# Designing a minibinder for a Hymenobacter TonB domain protein

The target is a TonB C-terminal domain-containing protein from the bacterium Hymenobacter. The site is built largely from strands, with loops and helices around them, and the binder is a helical protein of 66 residues.

Target sequence: MALRSTLRLPLLTCLAALPLAARAQTAPVPDLPVVAVLDELQDQRAGLRYYDAAGAPLPAAAGAASYEVLQRLDSAGISWRVRRYDMASRRPLLALGFGGALPWGVPEGPSRQWYPSGQLREQASYRKGMAEGRLQTYYPNGETRRLVDYYKQKAVRAECYTATGDAAECPPYHTFAQPTSGSPDVQQQLSQDYPQYLPADYARPGKGIVYFAFYVDTLGRATAPRILRGDDEALNAAVLEAIRHLPRFEPARLEGRLAPDPIEGFVLYSPAVAKRRKP

Starting binder: MPTLAELIKAARVSYRTEADKERALLVALARLNAIPDGEDEEEQIAQLHREFSEFLRLAMKSDYPR

Predicted structure:
Amino acid sequence: MALRSTLRLPLLTCLAALPLAARAQTAPVPDLPVVAVLDELQDQRAGLRYYDAAGAPLPAAAGAASYEVLQRLDSAGISWRVRRYDMASRRPLLALGFGGALPWGVPEGPSRQWYPSGQLREQASYRKGMAEGRLQTYYPNGETRRLVDYYKQKAVRAECYTATGDAAECPPYHTFAQPTSGSPDVQQQLSQDYPQYLPADYARPGKGIVYFAFYVDTLGRATAPRILRGDDEALNAAVLEAIRHLPRFEPARLEGRLAPDPIEGFVLYSPAVAKRRKP
Amino acid sequence: MPTLAELIKAARVSYRTEADKERALLVALARLNAIPDGEDEEEQIAQLHREFSEFLRLAMKSDYPR
Repeated sequence: MALRSTLRLPLLTCLAALPLAARAQTAPVPDLPVVAVLDELQDQRAGLRYYDAAGAPLPAAAGAASYEVLQRLDSAGISWRVRRYDMASRRPLLALGFGGALPWGVPEGPSRQWYPSGQLREQASYRKGMAEGRLQTYYPNGETRRLVDYYKQKAVRAECYTATGDAAECPPYHTFAQPTSGSPDVQQQLSQDYPQYLPADYARPGKGIVYFAFYVDTLGRATAPRILRGDDEALNAAVLEAIRHLPRFEPARLEGRLAPDPIEGFVLYSPAVAKRRKP
Repeated sequence: MPTLAELIKAARVSYRTEADKERALLVALARLNAIPDGEDEEEQIAQLHREFSEFLRLAMKSDYPR
């Protein structure tokens, strides 16, 4: 019918508005339990994690820019797989094997990352958490950005290029999230700050450690704080509150992109801490 | 049980597993609890803080890609 031929012009006009139609062609998010930390997978075969556009963890799909499927590969729970997907396009963003004891495994085996377009962004291999063999990264146009050969956990060759293929000096591959210039390091800052969030009459005999984690998102905010080890609820709560009041960080960067960054740390308690508390 | 100094030396040359981090935490806790009350207490706590901080800095270097 000639109308279907002429529908090409109206359809092309509708295709120019296609962002929603393209999304309709992708697989749904798997029906899996949402997990906050990897320890929750010990009794499960797979789980989900959601993240907003800044890389902060979310409890559910609402507001998510990406999600991860975490899958246990063996019954002993020492191997699993992480696959991350763009929420809108459902295209893969990351594929990575993972090994080691929970809650913090380390990369193991091949790794790939993609641009949202589907173009390969990075290809690497890991052994016991360290890069091995060749790490290669690419610009969105497919040209090589970085090529590094690793041997015995050391870079033995490193070459970098501009997007047009010219040789360039290698910038840092990864810079970690850092306090802003002139600020104390995070553990010093939290050690100074957390006592003000203790109850006014708080005291405990003896000493203690609170071991915690959080993420620095791509806006530099401390998010998703949690206690990894701690035996005192008031100490734990004070530390969590201190983390929530941290000043903004310089965000991490991975191959020049802003990236979320996990932080682990600790604070110490002694009875002298309660006496030094500032009103 | 290794000392924190031994764990730091090992962390300079290889990745640290979660079991290694757990061991370091237990060593740090035991050392913290062994610090006597008194004049040198705050300095010994500060030294322990510096050592455990150095271990964690090294242990975090093999993190999950983002």

The site includes a hydrophobic patch, made of the target's I209, Y211, F266 and L268, along with its charged K207, R229, D261 and E264. All structures and outcomes here are computed predictions, and none has been measured in an experiment. Each step mutates the current lead, meaning the best design so far, and mutations carry forward only when the variant scores above it.

Step 1. H49V + L56V shortens two side chains on the binder's third helix. H49 rests on the target's F266 and L268, and L56 on its Y211, G265 and F266. The variant scores far below the starting design. The binder shifts, V49 keeps only L268, and V56 meets the target's Q187 and F266. Valine may be too short to cover the patch, though either mutation could be responsible.

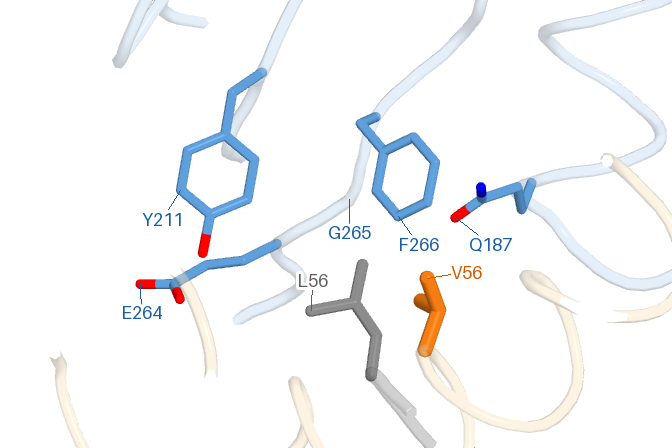
L56V beside the target's Y211, G265 and F266, with the old side chain in gray, the new one in orange and target residues in blue. Only one of the repeated predictions is pictured each time, with dashes for its possible hydrogen bonds; only those that persist from model to model count as bonds in the text.

Step 2. L25R + F52Y changes the second helix's L25, which touches the target's I209, Y211 and R229, and the third helix's F52, which touches its F266. The modelled interface holds about level. Y52 adds a hydrogen bond to Y211, while R25 loses I209 and puts a positive charge near R229. A gain and a loss may be cancelling.

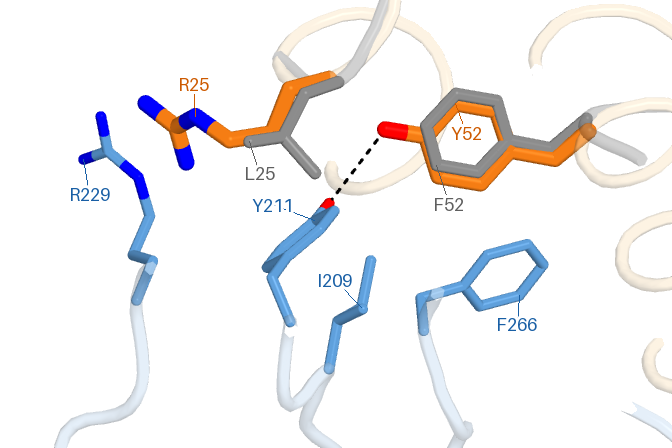
L25R + F52Y with the target's I209, Y211, R229 and F266.

Step 3. V13G + L26E + H49Y alters two binder residues with no steady target contact, V13 in the first helix and L26 in the second, plus H49 over the target's F266 and L268. The result scores below the current lead. In a shifted pose, G13 grazes the target's Q153 and E26 forms a salt bridge with its R229, but Y49 loses L268. That loss, or glycine's tendency to loosen helices, may outweigh the new bridge.

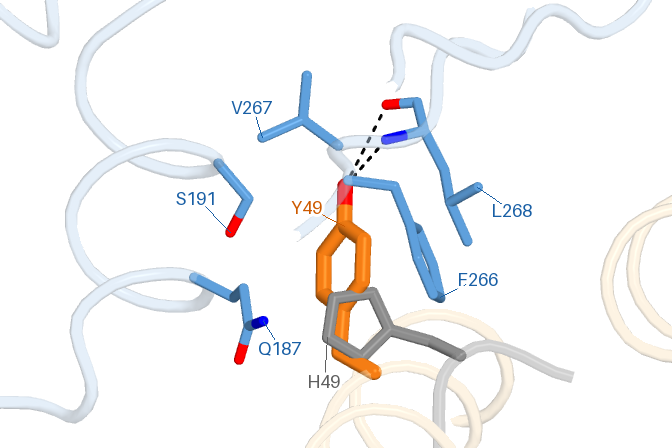
H49Y among the target's Q187, S191, F266 and L268.

Step 4. K21R + A28M falls on the binder's second helix, where K21 pairs with the target's E264 and A28 has no regular partner. The modelled interface deteriorates. R21 keeps the salt bridge and adds the target's W104, while M28 reaches its I209, F266 and L268. However, the binder's L25 and M60 lose contacts, so the larger side chains may disturb the existing fit.

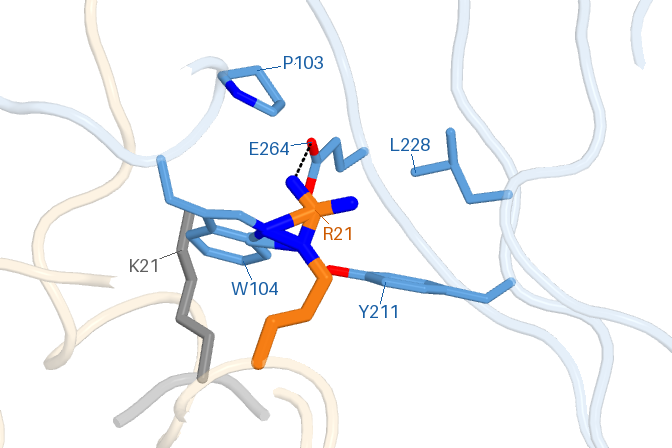
K21R near the target's W104 and E264.

Step 5. E42R + L56P + R66K replaces the binder's L56, on the hydrophobic patch, along with E42 in the third helix and R66 in the tail, which form salt bridges with the target's R276 and D261 respectively. This design scores far below the current lead. It docks differently, with R42 against the target's A272 and no lasting contact for P56 or K66. Proline probably disrupts the helix, although both bridges vanish too.

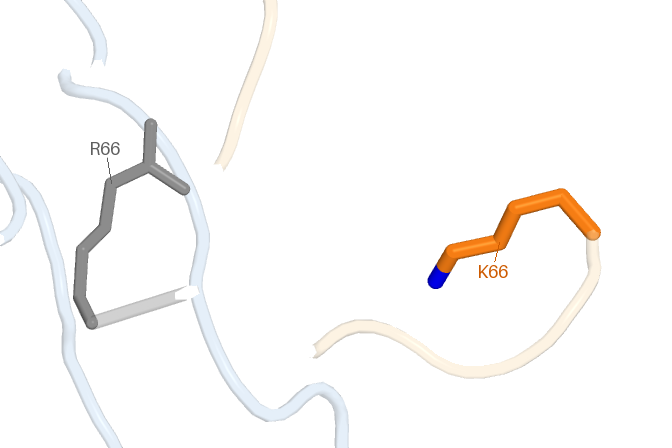
R66K, with the old binder laid onto the new pose and no target residue close enough to draw.

Step 6. L26D puts an acid on the binder's second helix, replacing a leucine that has no steady target contact. The modelled interface improves, and this becomes the current lead. D26 forms a salt bridge with the target's R229. The likely benefit is that an idle hydrophobic position now complements a nearby positive charge.

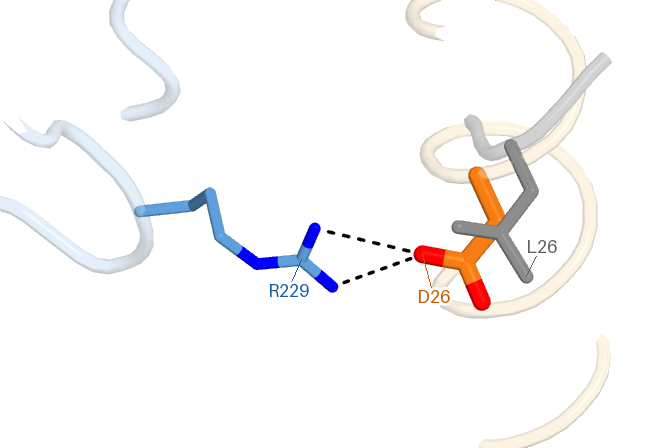
L26D beside the target's R229.

Step 7. P65Y swaps a proline in the binder's tail that lies against the target's Y126. It scores about even with the current lead. The pose moves, and Y65 only brushes the target's Y126, A131 and Y150, suggesting that the ring finds no snug place to sit.

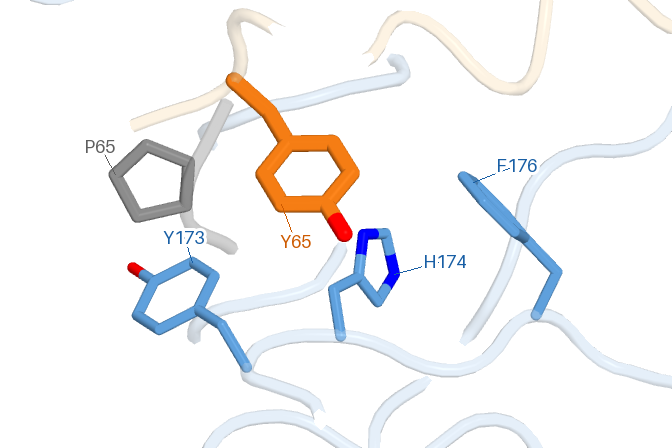
P65Y with the target's Y173, H174 and F176, the old binder overlaid on the new pose.

Step 8. L32V + F52Y + Y64F spans the binder's second helix, third helix and tail. L32 touches the target's K207 and G208, F52 its I209 and F266, and Y64 its P107. The modelled interface deteriorates sharply. As the binder shifts, V32 trades G208 for the target's L268, Y52 loses I209, and F64 adds the target's G129. The binder's I35 and I45 also stop packing against K207. Looser packing there may matter, but no single mutation can be blamed.

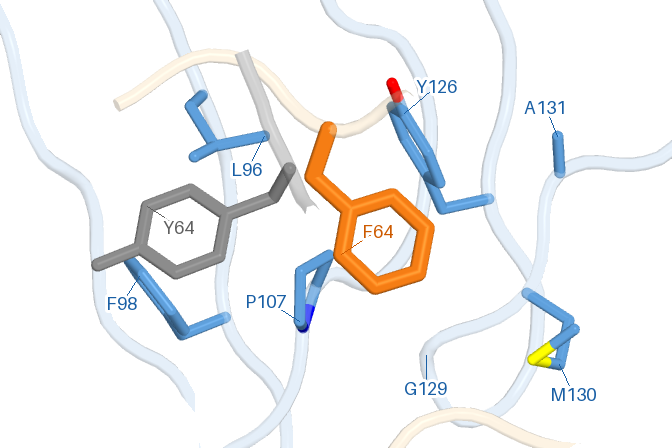
Y64F among the target's P107, Y126, G129 and M130.

Step 9. E18R reverses a charge on the binder's second helix, where E18 touches the target's W104 and sits near its similarly charged E264. The modelled interface is essentially unchanged. R18 still touches W104, and the acid pairing is gone, which suggests that the repulsion costs little.

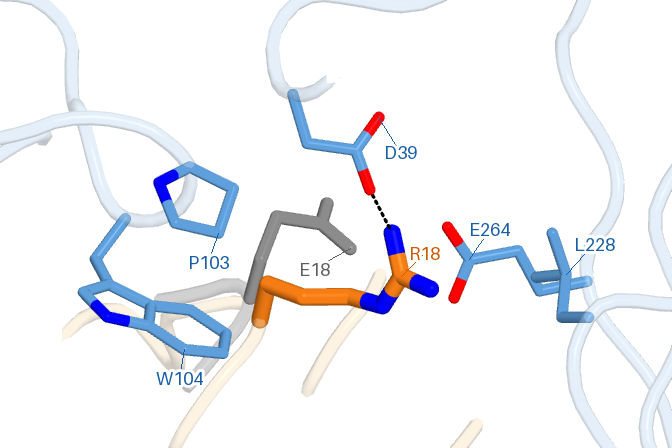
E18R near the target's P103, W104 and E264.

Step 10. L32Y + L56K replaces two binder leucines, the first against the target's K207 and G208, the second against its Y211, G265 and F266. The pair scores far below the current lead. In a displaced pose, Y32 hydrogen-bonds to the backbone of the target's Y269, and K56 to that of its E264. These bonds apparently cannot offset the packing lost at position 56 and around K207.

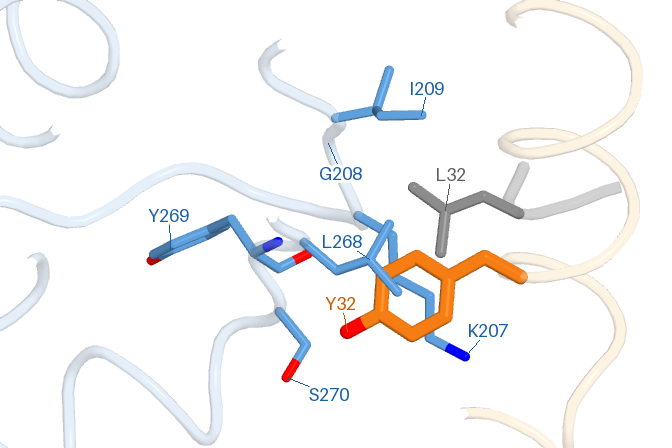
L32Y beside the target's K207, L268 and Y269.

Step 11. N33W enlarges a residue on the binder's second helix that only skims the target's K207. The modelled interface deteriorates badly. W33 makes no better contact, but the binder moves and its R66 loses the salt bridge to the target's D261. The local contacts do not explain so large a drop.

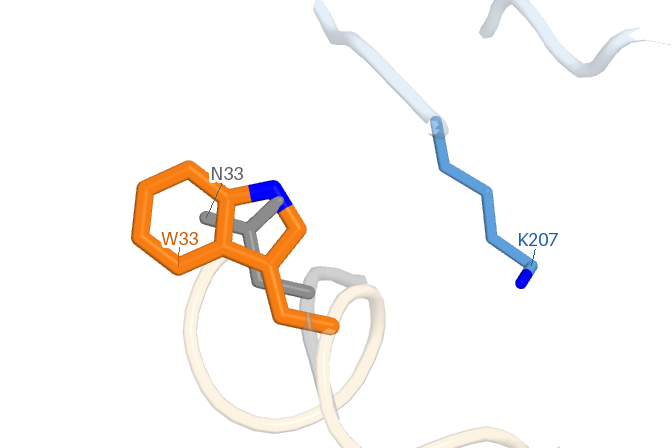
N33W next to the target's K207.

Step 12. D26E + L32K + L56K changes the binder acid paired with the target's R229, the leucine on its K207 and G208, and the leucine on its Y211, G265 and F266. The variant scores far below the current lead. It cannot be placed reliably on the target, so its contacts are unknown. Putting charges at two hydrophobic packing positions is a plausible cause.

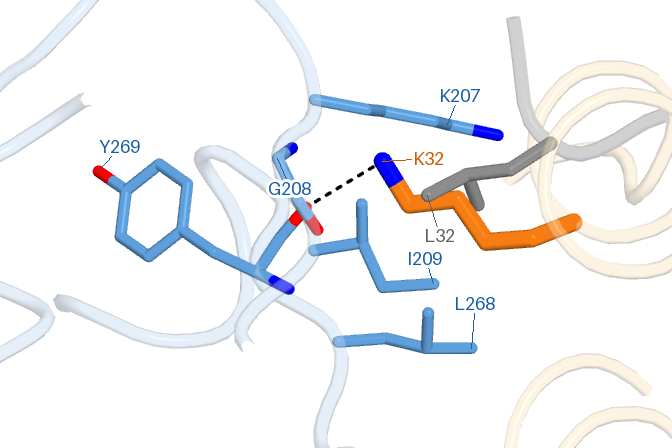
L32K with the target's K207, G208, I209 and L268.

Step 13. In E22A + M60R + R66V, the second helix's E22 starts with only glancing contact to the target's W104 and R229. The third helix's M60 lies on the target's I263 and E264, and the tail's R66 engages the target's H174, P262 and D261. The combination scores above the current lead and replaces it. The pose adjusts, and R60 takes over the D261 salt bridge while touching the target's F176. V66 settles on the target's L135 and Y173, and the binder's Y64 gains H174 and F176. Moving the bridge onto the helix may free the tail to pack, though the mutations are not tested separately.

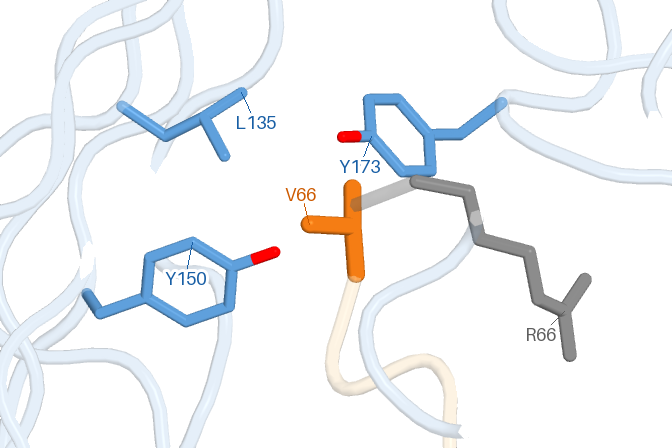
R66V with the target's L135, Y150 and Y173, the old binder superimposed on the new pose.

Step 14. R16V + K61E removes two positive charges from the binder: R16, in a loop without steady target contact, and K61, on the third helix against the target's F176. The modelled interface improves, and both mutations carry forward. V16 still has no partner and E61 still touches F176, while the binder's P65 moves from the target's Y126 to its Y150. These contacts offer no clear reason for the gain.

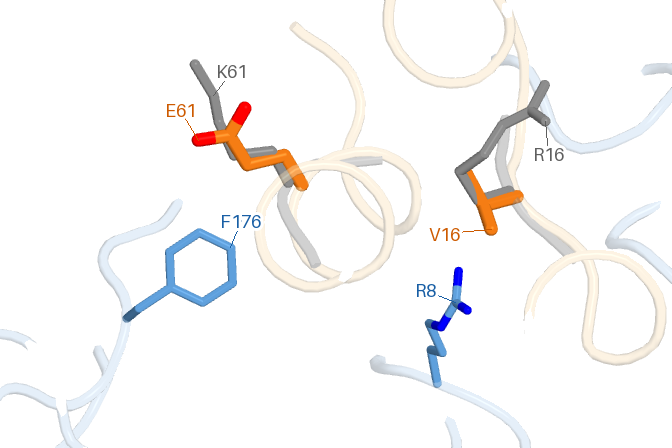
R16V + K61E with the target's R8 and F176.

Step 15. A22E + D26E restores glutamate at the binder's A22, which has no steady contact, and lengthens the acid facing the target's R229. The design scores roughly level with the current lead. E22 grazes the target's W104 and E26 keeps the salt bridge, so either acid seems to serve at position 26.

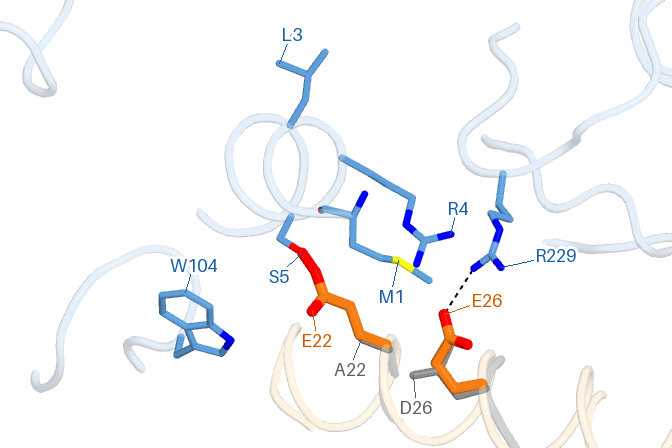
A22E + D26E near the target's W104 and R229.

Step 16. F52L removes a ring from the binder's third helix that contacts the target's I209, Y211 and F266. The modelled interface holds about steady. Of those partners L52 keeps only F266, which suggests that a smaller hydrophobic side chain is enough here.

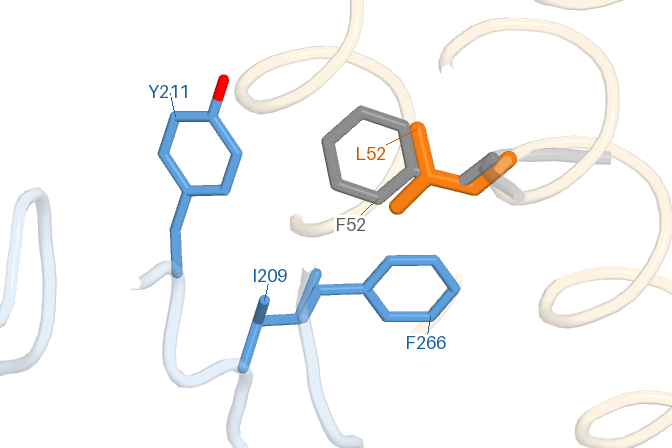
F52L beside the target's I209, Y211 and F266.

The best design overall comes from step 14. It carries R16V + E22A + L26D + M60R + K61E + R66V, scores far above the start, and has a confidently predicted interface.

Final binder: MPTLAELIKAARVSYVTEADKARALDVALARLNAIPDGEDEEEQIAQLHREFSEFLRLARESDYPV

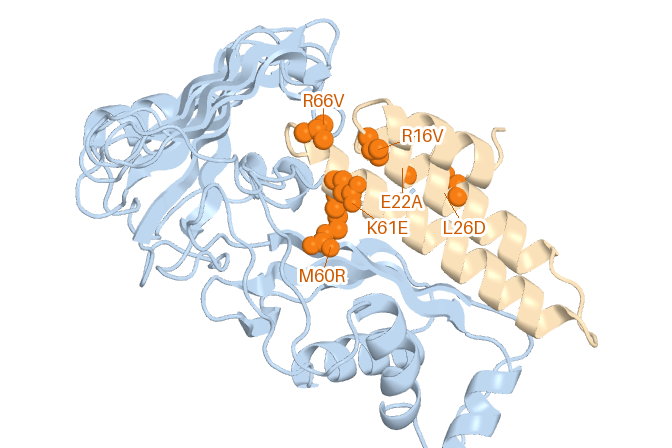
The final complex, with the target in pale blue, the binder in pale orange and side chains that differ from the start as orange spheres.

The predictions favor a binder that covers the target's hydrophobic patch with L25, L29, L32, I45, L48, H49, F52 and L56, with leucine also tolerated at 52. Around that core they favor complementary charges: an acid at binder position 26 for the target's R229, binder D37 and E41 for its K207, binder K21 for its E264, and binder R60 for its D261. Of these, only the acid at 26 has its benefit isolated by a single mutation. Farther out, the binder's Y15 lies on the target's V106 and P107, while the rings of its Y64 and P65 meet an aromatic surface that includes the target's Y150, Y173 and F176.

The predictions argue against tryptophan at binder position 33. Every variant that replaces the binder's L32, H49 or L56 also scores lower, although each includes other mutations. Extra contacts do not necessarily help when existing ones are lost, so the favored approach is to keep the core's shape, avoid charge at 32 and 56 and proline in the third helix, and match the target's charges around the edge.